# Fitting a nanobody to the loops of a methyltransferase domain

How can a binder cover exposed aromatic rings, prolines and backbone without stranding the charged groups among them? That is the problem posed by this loop-rich site on the DNA-binding domain of a bacterial methylated-DNA-[protein]-cysteine S-methyltransferase. All structures and outcomes here are computed, and none is measured.

Target: MFNLSGQVFKVVRKIPRGGFLTYKEVARLANRPRAWRAVGNILNKNPDFKTIPCHRVIRSDGEIGGYRYGAKRKIALLKKEGIIINSNGKITFRPPK

Starting nanobody: QVQLVESGGGLVQAGGSLRLSCAASGFSVIHFNMAWYRQAPGKEREWVAAILAGGGETKYADSVKGRFTISRDNAKNTVYLQMNSLKPEDTAVYYCYVKRRRNYWGQGTQVTVSA

Structure prediction before any mutation:
Amino acid sequence: MFNLSGQVFKVVRKIPRGGFLTYKEVARLANRPRAWRAVGNILNKNPDFKTIPCHRVIRSDGEIGGYRYGAKRKIALLKKEGIIINSNGKITFRPPK
Amino acid sequence: QVQLVESGGGLVQAGGSLRLSCAASGFSVIHFNMAWYRQAPGKEREWVAAILAGGGETKYADSVKGRFTISRDNAKNTVYLQMNSLKPEDTAVYYCYVKRRRNYWGQGTQVTVSA
């Protein structure tokens, strides 16, 4: 019998600094591939922001998504970790030279 | 310890195919953008292809579009470059790349395409 919240937090704990997953990827890795909306709700209720890095979960279209402490804070955390975010608030790819 | 180990290079005739592998350790490839670069003798290293974190979108340099395919196997922690319709101009050392806190490069694998 699976607890979806527990599985989601297990997946998210493993996301390293500078990495990210999408809500859909978190749902799939938690063995509930169609439950990505529930993942968002679960992460909004994160009991331990210091150890569960829910800011590292983003939308599949590159939009940052929600964060309990606001999108501006989420963007700041991601940028501090080396993730490139454009002026529209979307995660982007820039190949190094 | 982050390591990237390329394999699968070799000598092939023009029009042939090769599949390169990049075995990663010390991190999981699902979380990071991964890329292939190449460097021909006397030339600057150039980007070839990337596979993005966040769903696995792929990107290609114009010179290889339609001929090369980047992919990954998250269970094996390995990134691949399938190279088809090879040309002598594809001759180079091919490098696997990831940026984490800093840039990490593999040691490279030689691809030589003969006429």

Numbering runs sequentially along each chain, without an antibody scheme. Each candidate is compared with the template, the best design so far. Replacements are always in the binder, and the residues they touch belong to the target.

## Candidate 1

What follows from changing alanine 53 to proline, glycine 54 to tyrosine and tyrosine 97 to histidine? Ala53 rests on target Phe20, Gly54 grazes that region, and Tyr97 meets target Pro96.

Result: Predicted affinity is far lower, and no reliable pose emerges. Proline and the loss of glycine may both restrict the CDR2 loop.

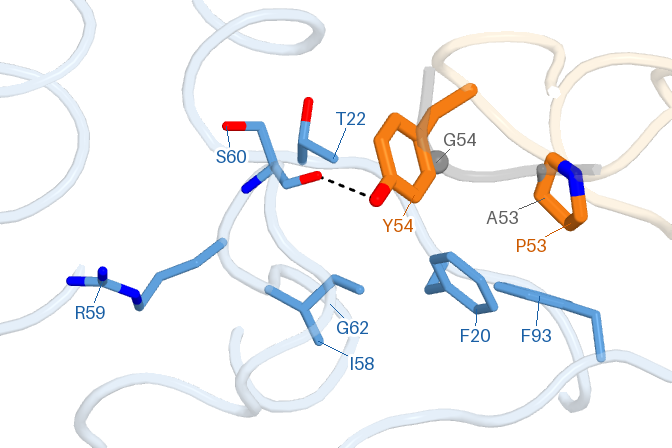
Tyrosine replacing glycine 54 and proline replacing alanine 53 near target Phe20 and Ser60, with old side chains gray, new ones orange and target residues blue. Only one of the repeated predictions is pictured each time, with dashes for its possible hydrogen bonds; some don't hold up in repeat predictions, and the text doesn't count them.

## Candidate 2

How does the binder take isoleucine 30 to valine, phenylalanine 32 to asparagine and glycine 54 to asparagine? Ile30 touches target Leu21, Phe32 covers Pro16, Gly18 and Gly19, and Gly54 makes only glancing contact.

Result: The set is predicted to destabilize the complex severely, leaving its geometry uncertain. A small amide probably covers the flat glycine stretch less well than a ring.

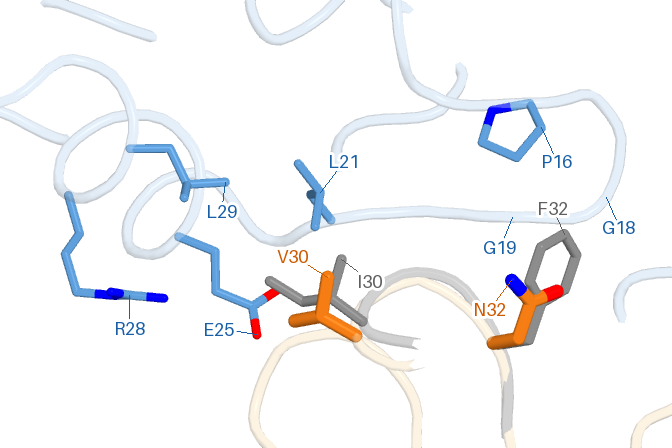
Asn32 and Val30 near target Pro16 and Leu21, overlaid on the template's pose.

## Candidate 3

What about leucine 52 to isoleucine with glycine 54 to arginine? Leu52 lies against target Phe93, and Gly54 brushes Glu25.

Result: Predicted affinity falls sharply, with no convincing docking. Although arginine complements glutamate's charge, it may not fit where glycine sits.

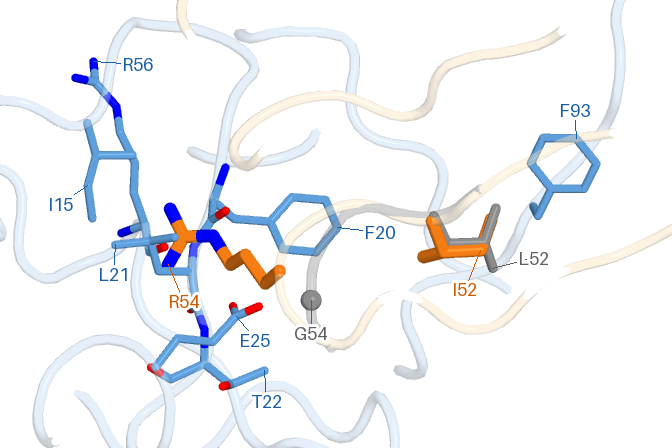
Arg54 and Ile52 near target Glu25 and Phe93, overlaid on the template's pose.

## Candidate 4

And leucine 52 to tyrosine, glycine 54 to arginine and lysine 59 to isoleucine? Leu52 contacts target Phe93, Lys59 just reaches it, and Gly54 skims Phe20.

Result: Again predicted affinity is much lower and placement unreliable. Every candidate so far replaces Gly54, making that change a suspect, though it is never tested alone.

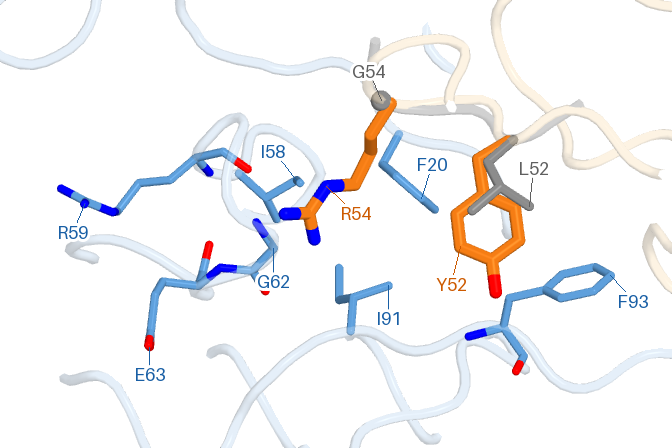
Arg54 and Tyr52 near target Phe20 and Phe93, overlaid on the template's pose.

## Candidate 5

What happens with isoleucine 30 to valine, phenylalanine 32 to methionine and tyrosine 97 to tryptophan? The originals touch target Leu21, the Pro16 loop and Pro96, respectively.

Result: Strong destabilization is predicted, without a trustworthy pose. All three remain hydrophobic, so shape may matter as well.

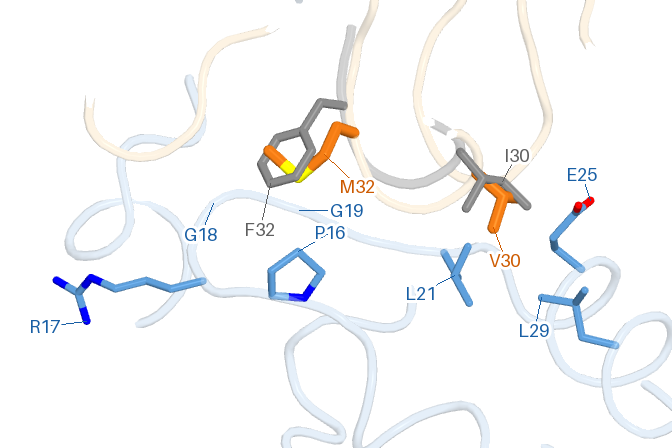
Met32 and Val30 near target Pro16, Gly19 and Leu21.

## Candidate 6

What comes of histidine 31 to phenylalanine, glycine 56 to isoleucine and asparagine 103 to glutamate? His31 touches target Ile15, Pro16 and Leu21 and hydrogen-bonds backbone to backbone with Phe20. The others have no steady contact.

Result: Predicted affinity is higher, and this becomes the template. Phe31 keeps the histidine's contacts and adds target Lys14, Ile56 reaches Phe20 and Thr22, and Glu103 grazes Pro96. Extra nonpolar burial plausibly outweighs losing binder Tyr37's hydrogen bond to target Pro96 and binder Arg72's salt bridge to target Glu25.

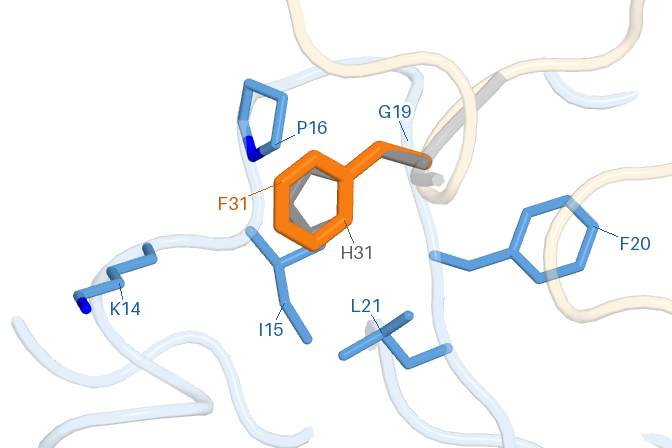
Phenylalanine replacing histidine 31 beside target Lys14, Ile15, Pro16 and Leu21.

## Candidate 7

How do phenylalanine 31 to methionine, phenylalanine 32 to tyrosine and asparagine 33 to arginine fare? Both rings touch target Pro16, while Asn33 meets Phe93.

Result: Predicted affinity drops steeply, and the binder finds no dependable position. A lost ring or a partly buried charge could be responsible.

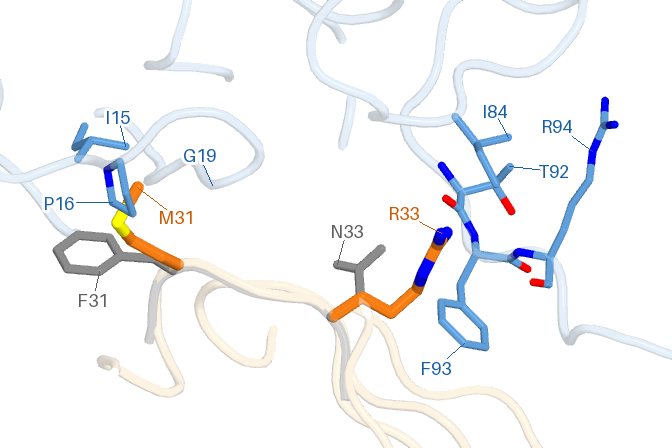
Met31 and Arg33 near target Pro16 and Phe93, overlaid on the template's pose.

## Candidate 8

What is the effect of leucine 52 to isoleucine, glycine 55 to aspartate and arginine 101 to aspartate? Only Leu52 has a steady partner, target Phe93.

Result: The combination is predicted to stabilize the complex and is carried forward. Ile52 keeps Phe93, Asp101 makes no steady contact, and Asp55 sits near the like-charged target Glu25. Binder Tyr37 regains its bond to Pro96, while binder Tyr97 loses a contact with Phe93. These changes do not clearly explain the gain, but tolerance of Ile52 points toward Arg54 as candidate 3's problem.

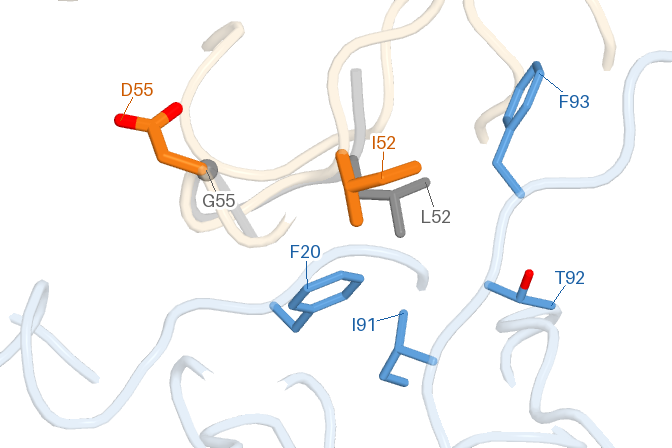
The replacements giving Ile52 and Asp55, with target Phe20 and Phe93.

## Candidate 9

What if isoleucine 30 goes to arginine, phenylalanine 31 to isoleucine and asparagine 33 to leucine? Ile30 touches target Leu21 and Leu29, Phe31 spans Lys14 to Pro16 plus Leu21, and Asn33 meets Phe93.

Result: Predicted affinity is far lower. Leu33 retains Phe93, but Ile31 misses Lys14 and Ile15, and Arg30 approaches target Arg28. Reduced coverage and charge repulsion probably both contribute.

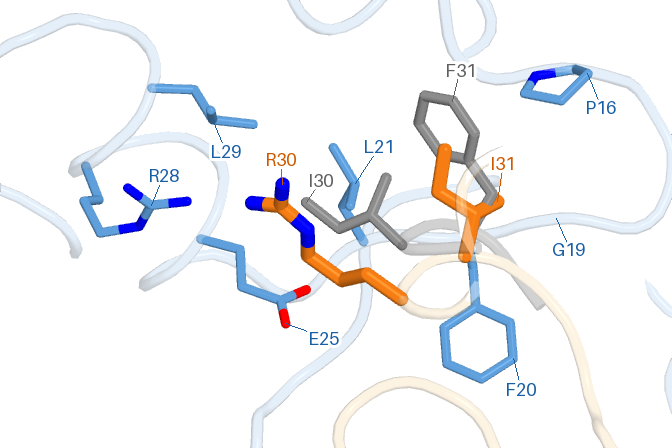
Ile31 and Arg30 near target Pro16, Leu21 and Arg28.

## Candidate 10

What do phenylalanine 31 to alanine, asparagine 33 to isoleucine and aspartate 55 to threonine do? Phe31 covers the target's Ile15 patch, Asn33 touches Phe93, and Asp55 neighbors Glu25.

Result: They are predicted to destabilize the complex greatly. Ala31 keeps just Pro16 and the backbone bond, and binder Tyr37 loses its hydrogen bond. Ile33 adds target Phe20 and Thr55 removes the repulsion, apparently too little compensation for the missing ring.

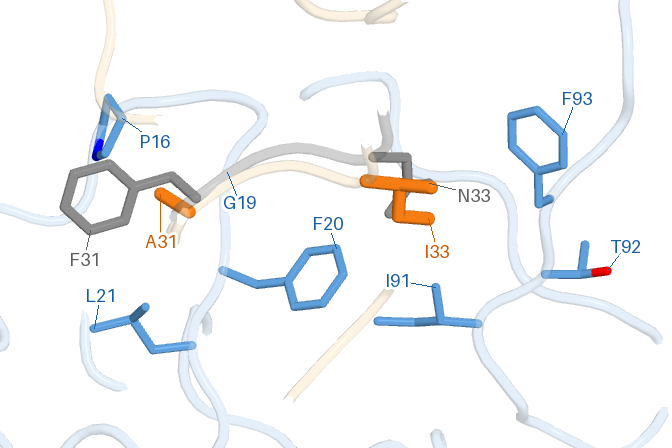
Ala31 and Ile33 near target Pro16, Phe20 and Phe93.

## Candidate 11

How does isoleucine 52 to threonine with arginine 100 to serine compare? Ile52 leans on target Phe93, and Arg100 has no lasting contact.

Result: Predicted affinity rises, giving a new template. Thr52 only skims target Thr92 and Phe93, and Ser100 stays clear. However, binder Ile56 gains contact with Phe20, binder Lys59 bonds to Phe93's backbone, and binder Asp55 no longer crowds Glu25. The smaller residue 52 may let CDR2 settle better.

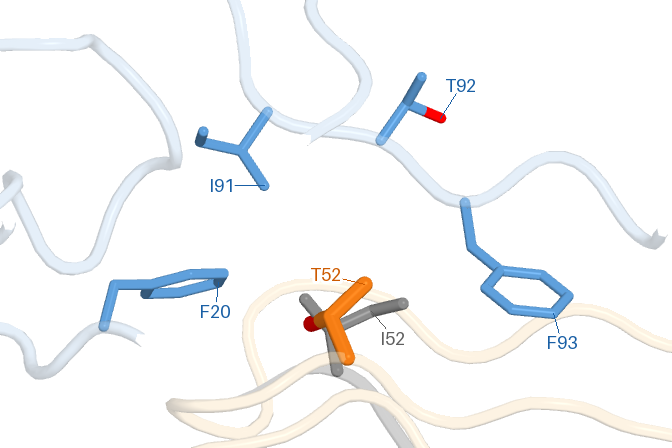
Threonine replacing isoleucine 52 near target Thr92 and Phe93.

## Candidate 12

What follows from isoleucine 30 to phenylalanine, phenylalanine 31 to tyrosine and glutamate 103 to tyrosine? Ile30 and Phe31 share target Leu21, and Glu103 grazes Pro96.

Result: A large destabilization is predicted. Phe30 adds target Glu25 and Leu29, Tyr31 preserves the old contacts, and Tyr103 lies on Pro96. Yet binder Tyr37 and Lys59 lose their hydrogen bonds and binder Ile56 leaves Phe20, suggesting that added bulk shifts the fit.

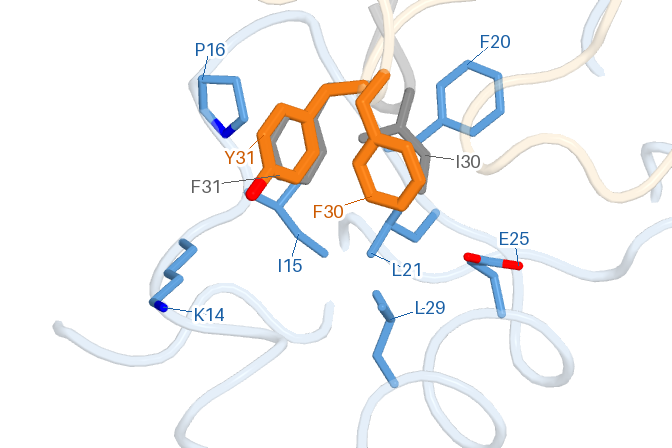
Tyr31 and Phe30 near target Ile15, Leu21 and Leu29.

## Candidate 13

What about isoleucine 56 to leucine and tyrosine 97 to valine? Ile56 now nestles among target Phe20, Thr22, Ile58, Ser60 and Gly62, and Tyr97 meets Pro96.

Result: Predicted affinity is much lower. Leu56 retains only Ser60, and Val97 loses touch with the target. Leucine's different branching may suit this hollow poorly, while valine seems too short.

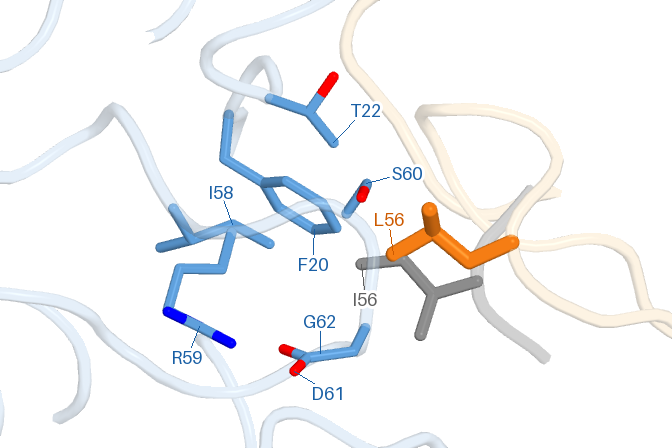
Leucine replacing isoleucine 56 near target Phe20, Thr22 and Ser60.

## Candidate 14

What happens on changing asparagine 33 to aspartate, isoleucine 56 to glycine and glutamate 103 to aspartate? Asn33 touches target Phe93, Ile56 fills the hollow beside Phe20, and Glu103 skims Pro96.

Result: Predicted affinity plunges, and the pose is unresolved. Emptying the hollow and placing a charge against a ring are both plausible costs.

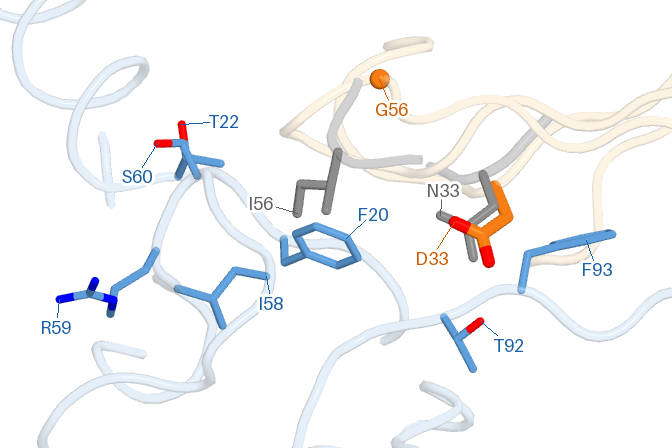
Gly56 and Asp33 near target Phe20 and Phe93, overlaid on the template's pose.

## Candidate 15

How do alanine 53 to tryptophan and isoleucine 56 to threonine combine? Both originals touch target Phe20.

Result: The pair is predicted to destabilize the complex markedly. Trp53 spreads from Phe20 to target Ile91 and Thr92 and bonds to Ser60's backbone, but Thr56 hardly reaches Ser60 and binder Lys59 loses its bond. The indole may displace its neighbor instead of complementing it.

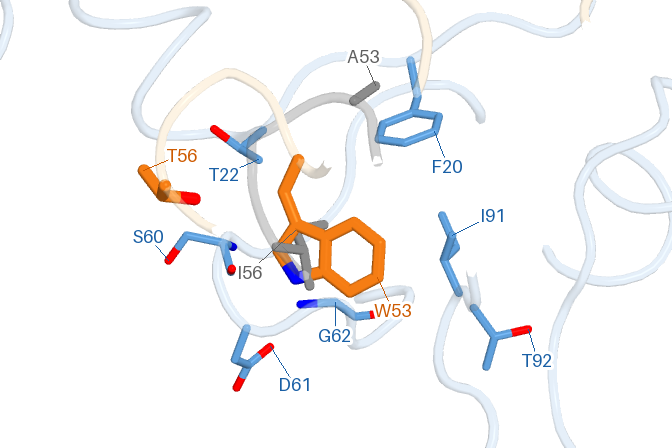
Trp53 and Thr56 near target Phe20, Ser60 and Ile91.

## Candidate 16

What comes of phenylalanine 31 to leucine, isoleucine 56 to glutamine and tyrosine 97 to tryptophan? These positions cover the target's Ile15 patch, the Phe20 hollow and Pro96.

Result: Predicted affinity is far lower, with no credible arrangement. Separate parts of the interface change together, so the cause cannot be assigned.

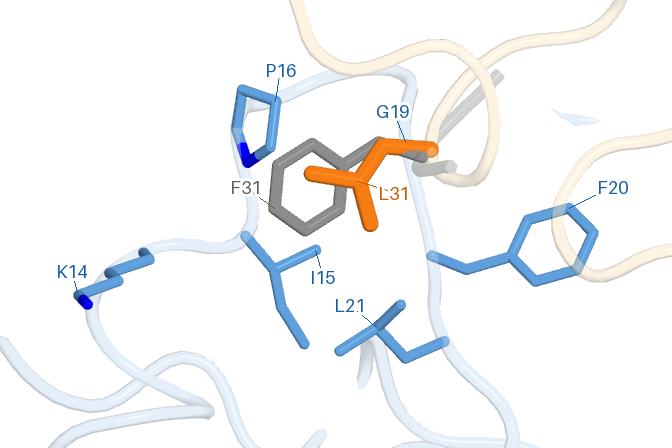
Leu31 near target Ile15, Pro16 and Leu21, overlaid on the template's pose.

## Candidate 17

What if phenylalanine 32 goes to threonine, asparagine 33 to tyrosine and glutamate 57 to serine? Phe32 covers the target's Pro16 loop, Asn33 meets Phe93, and Glu57 hydrogen-bonds to Thr92.

Result: Substantial destabilization is predicted. Tyr33 keeps Phe93, but Thr32 and Ser57 make no steady contact, probably for lack of reach. Binder Lys59's bond also disappears.

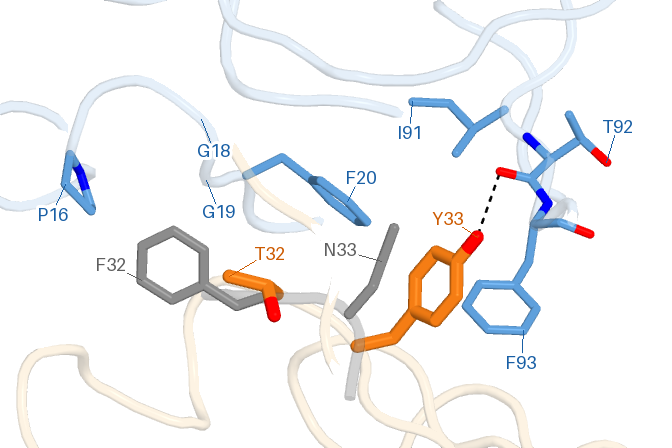
Tyr33 and Thr32 near target Phe93, Pro16 and Gly19.

## Candidate 18

How do alanine 50 to tryptophan, glycine 54 to serine and isoleucine 56 to asparagine fare? Ala50 touches target Phe93, Gly54 brushes Thr22 and Glu25, and Ile56 occupies the hollow.

Result: Predicted affinity falls a long way. Trp50 adds target Pro95 and Pro96, and Ser54 bonds to Thr22's backbone. Asn56 disengages and binder Lys59 loses its bond, losses that likely outweigh those gains.

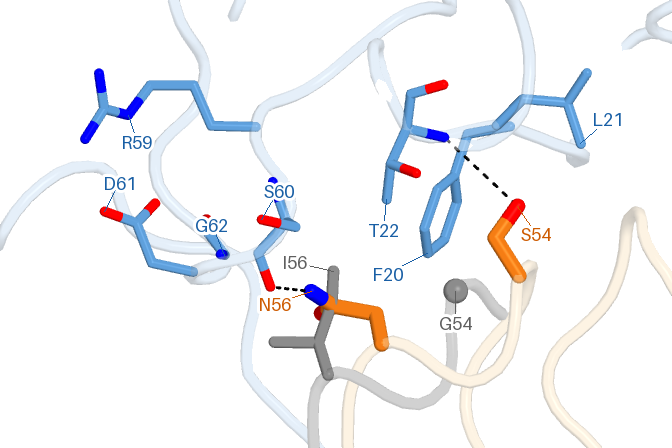
Asn56 and Ser54 near target Phe20, Thr22 and Ser60.

## Candidate 19

What is the effect of asparagine 33 to phenylalanine and tyrosine 97 to histidine? They touch target Phe93 and Pro96, respectively.

Result: The replacements are predicted to destabilize the complex heavily. Phe33 adds target Phe20, Ile91 and Thr92, and His97 keeps Pro96, while binder Lys59's bond breaks. The contacts explain little here, though crowding around Phe93 is possible.

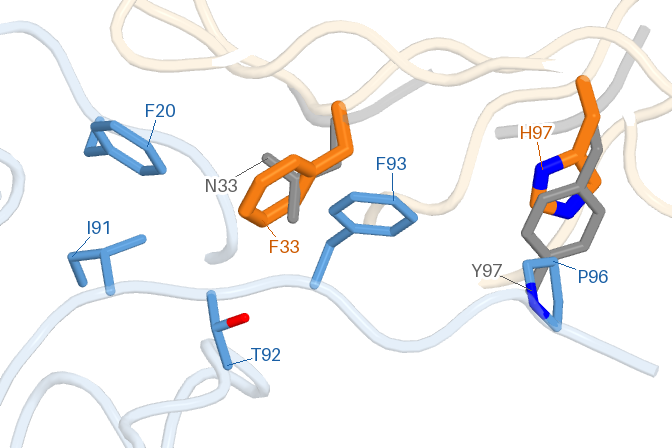
Phe33 and His97 near target Phe20, Phe93 and Pro96.

## What this target wants

The best design is candidate 11, which also carries the replacements from candidates 6 and 8, with residue 52 now threonine. Its interface is modelled confidently, and its predicted affinity is far higher than the starting nanobody's.

Final sequence: QVQLVESGGGLVQAGGSLRLSCAASGFSVIFFNMAWYRQAPGKEREWVAAITAGDIETKYADSVKGRFTISRDNAKNTVYLQMNSLKPEDTAVYYCYVKSDREYWGQGTQVTVSA

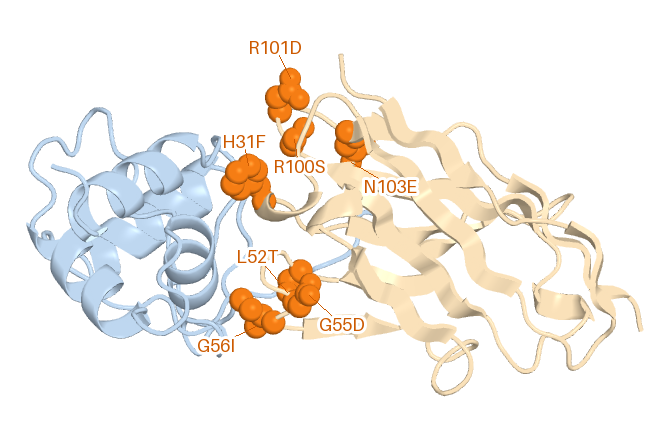
The final complex, with the target pale blue, the binder pale orange and side chains that differ from the start as orange spheres.

Because replacements always come in groups, individual preferences are inferences. In CDR1, the predictions favor phenylalanines at 31 and 32 over the target's Pro16 loop, a backbone bond from 31 to target Phe20, and a moderate hydrophobe, Ile30, on target Leu21. In CDR2, they favor isoleucine at 56 in the hollow beside target Phe20 and Ser60, with compact neighbors Thr52, Ala53 and Gly54.

Around target Phe93, they favor the modest binder side chains Asn33, Ala35 and Ala50, with binder Glu57 and Lys59 long enough to hydrogen-bond to target Thr92 and the Phe93 backbone. The binder's aromatic Trp47, Tyr37 and Tyr97 cover target Pro95 and Pro96.

The predictions argue against removing the CDR1 rings, substituting Ile56, putting a positive charge near target Arg28, or adding bulk that wins local contacts while breaking hydrogen bonds elsewhere.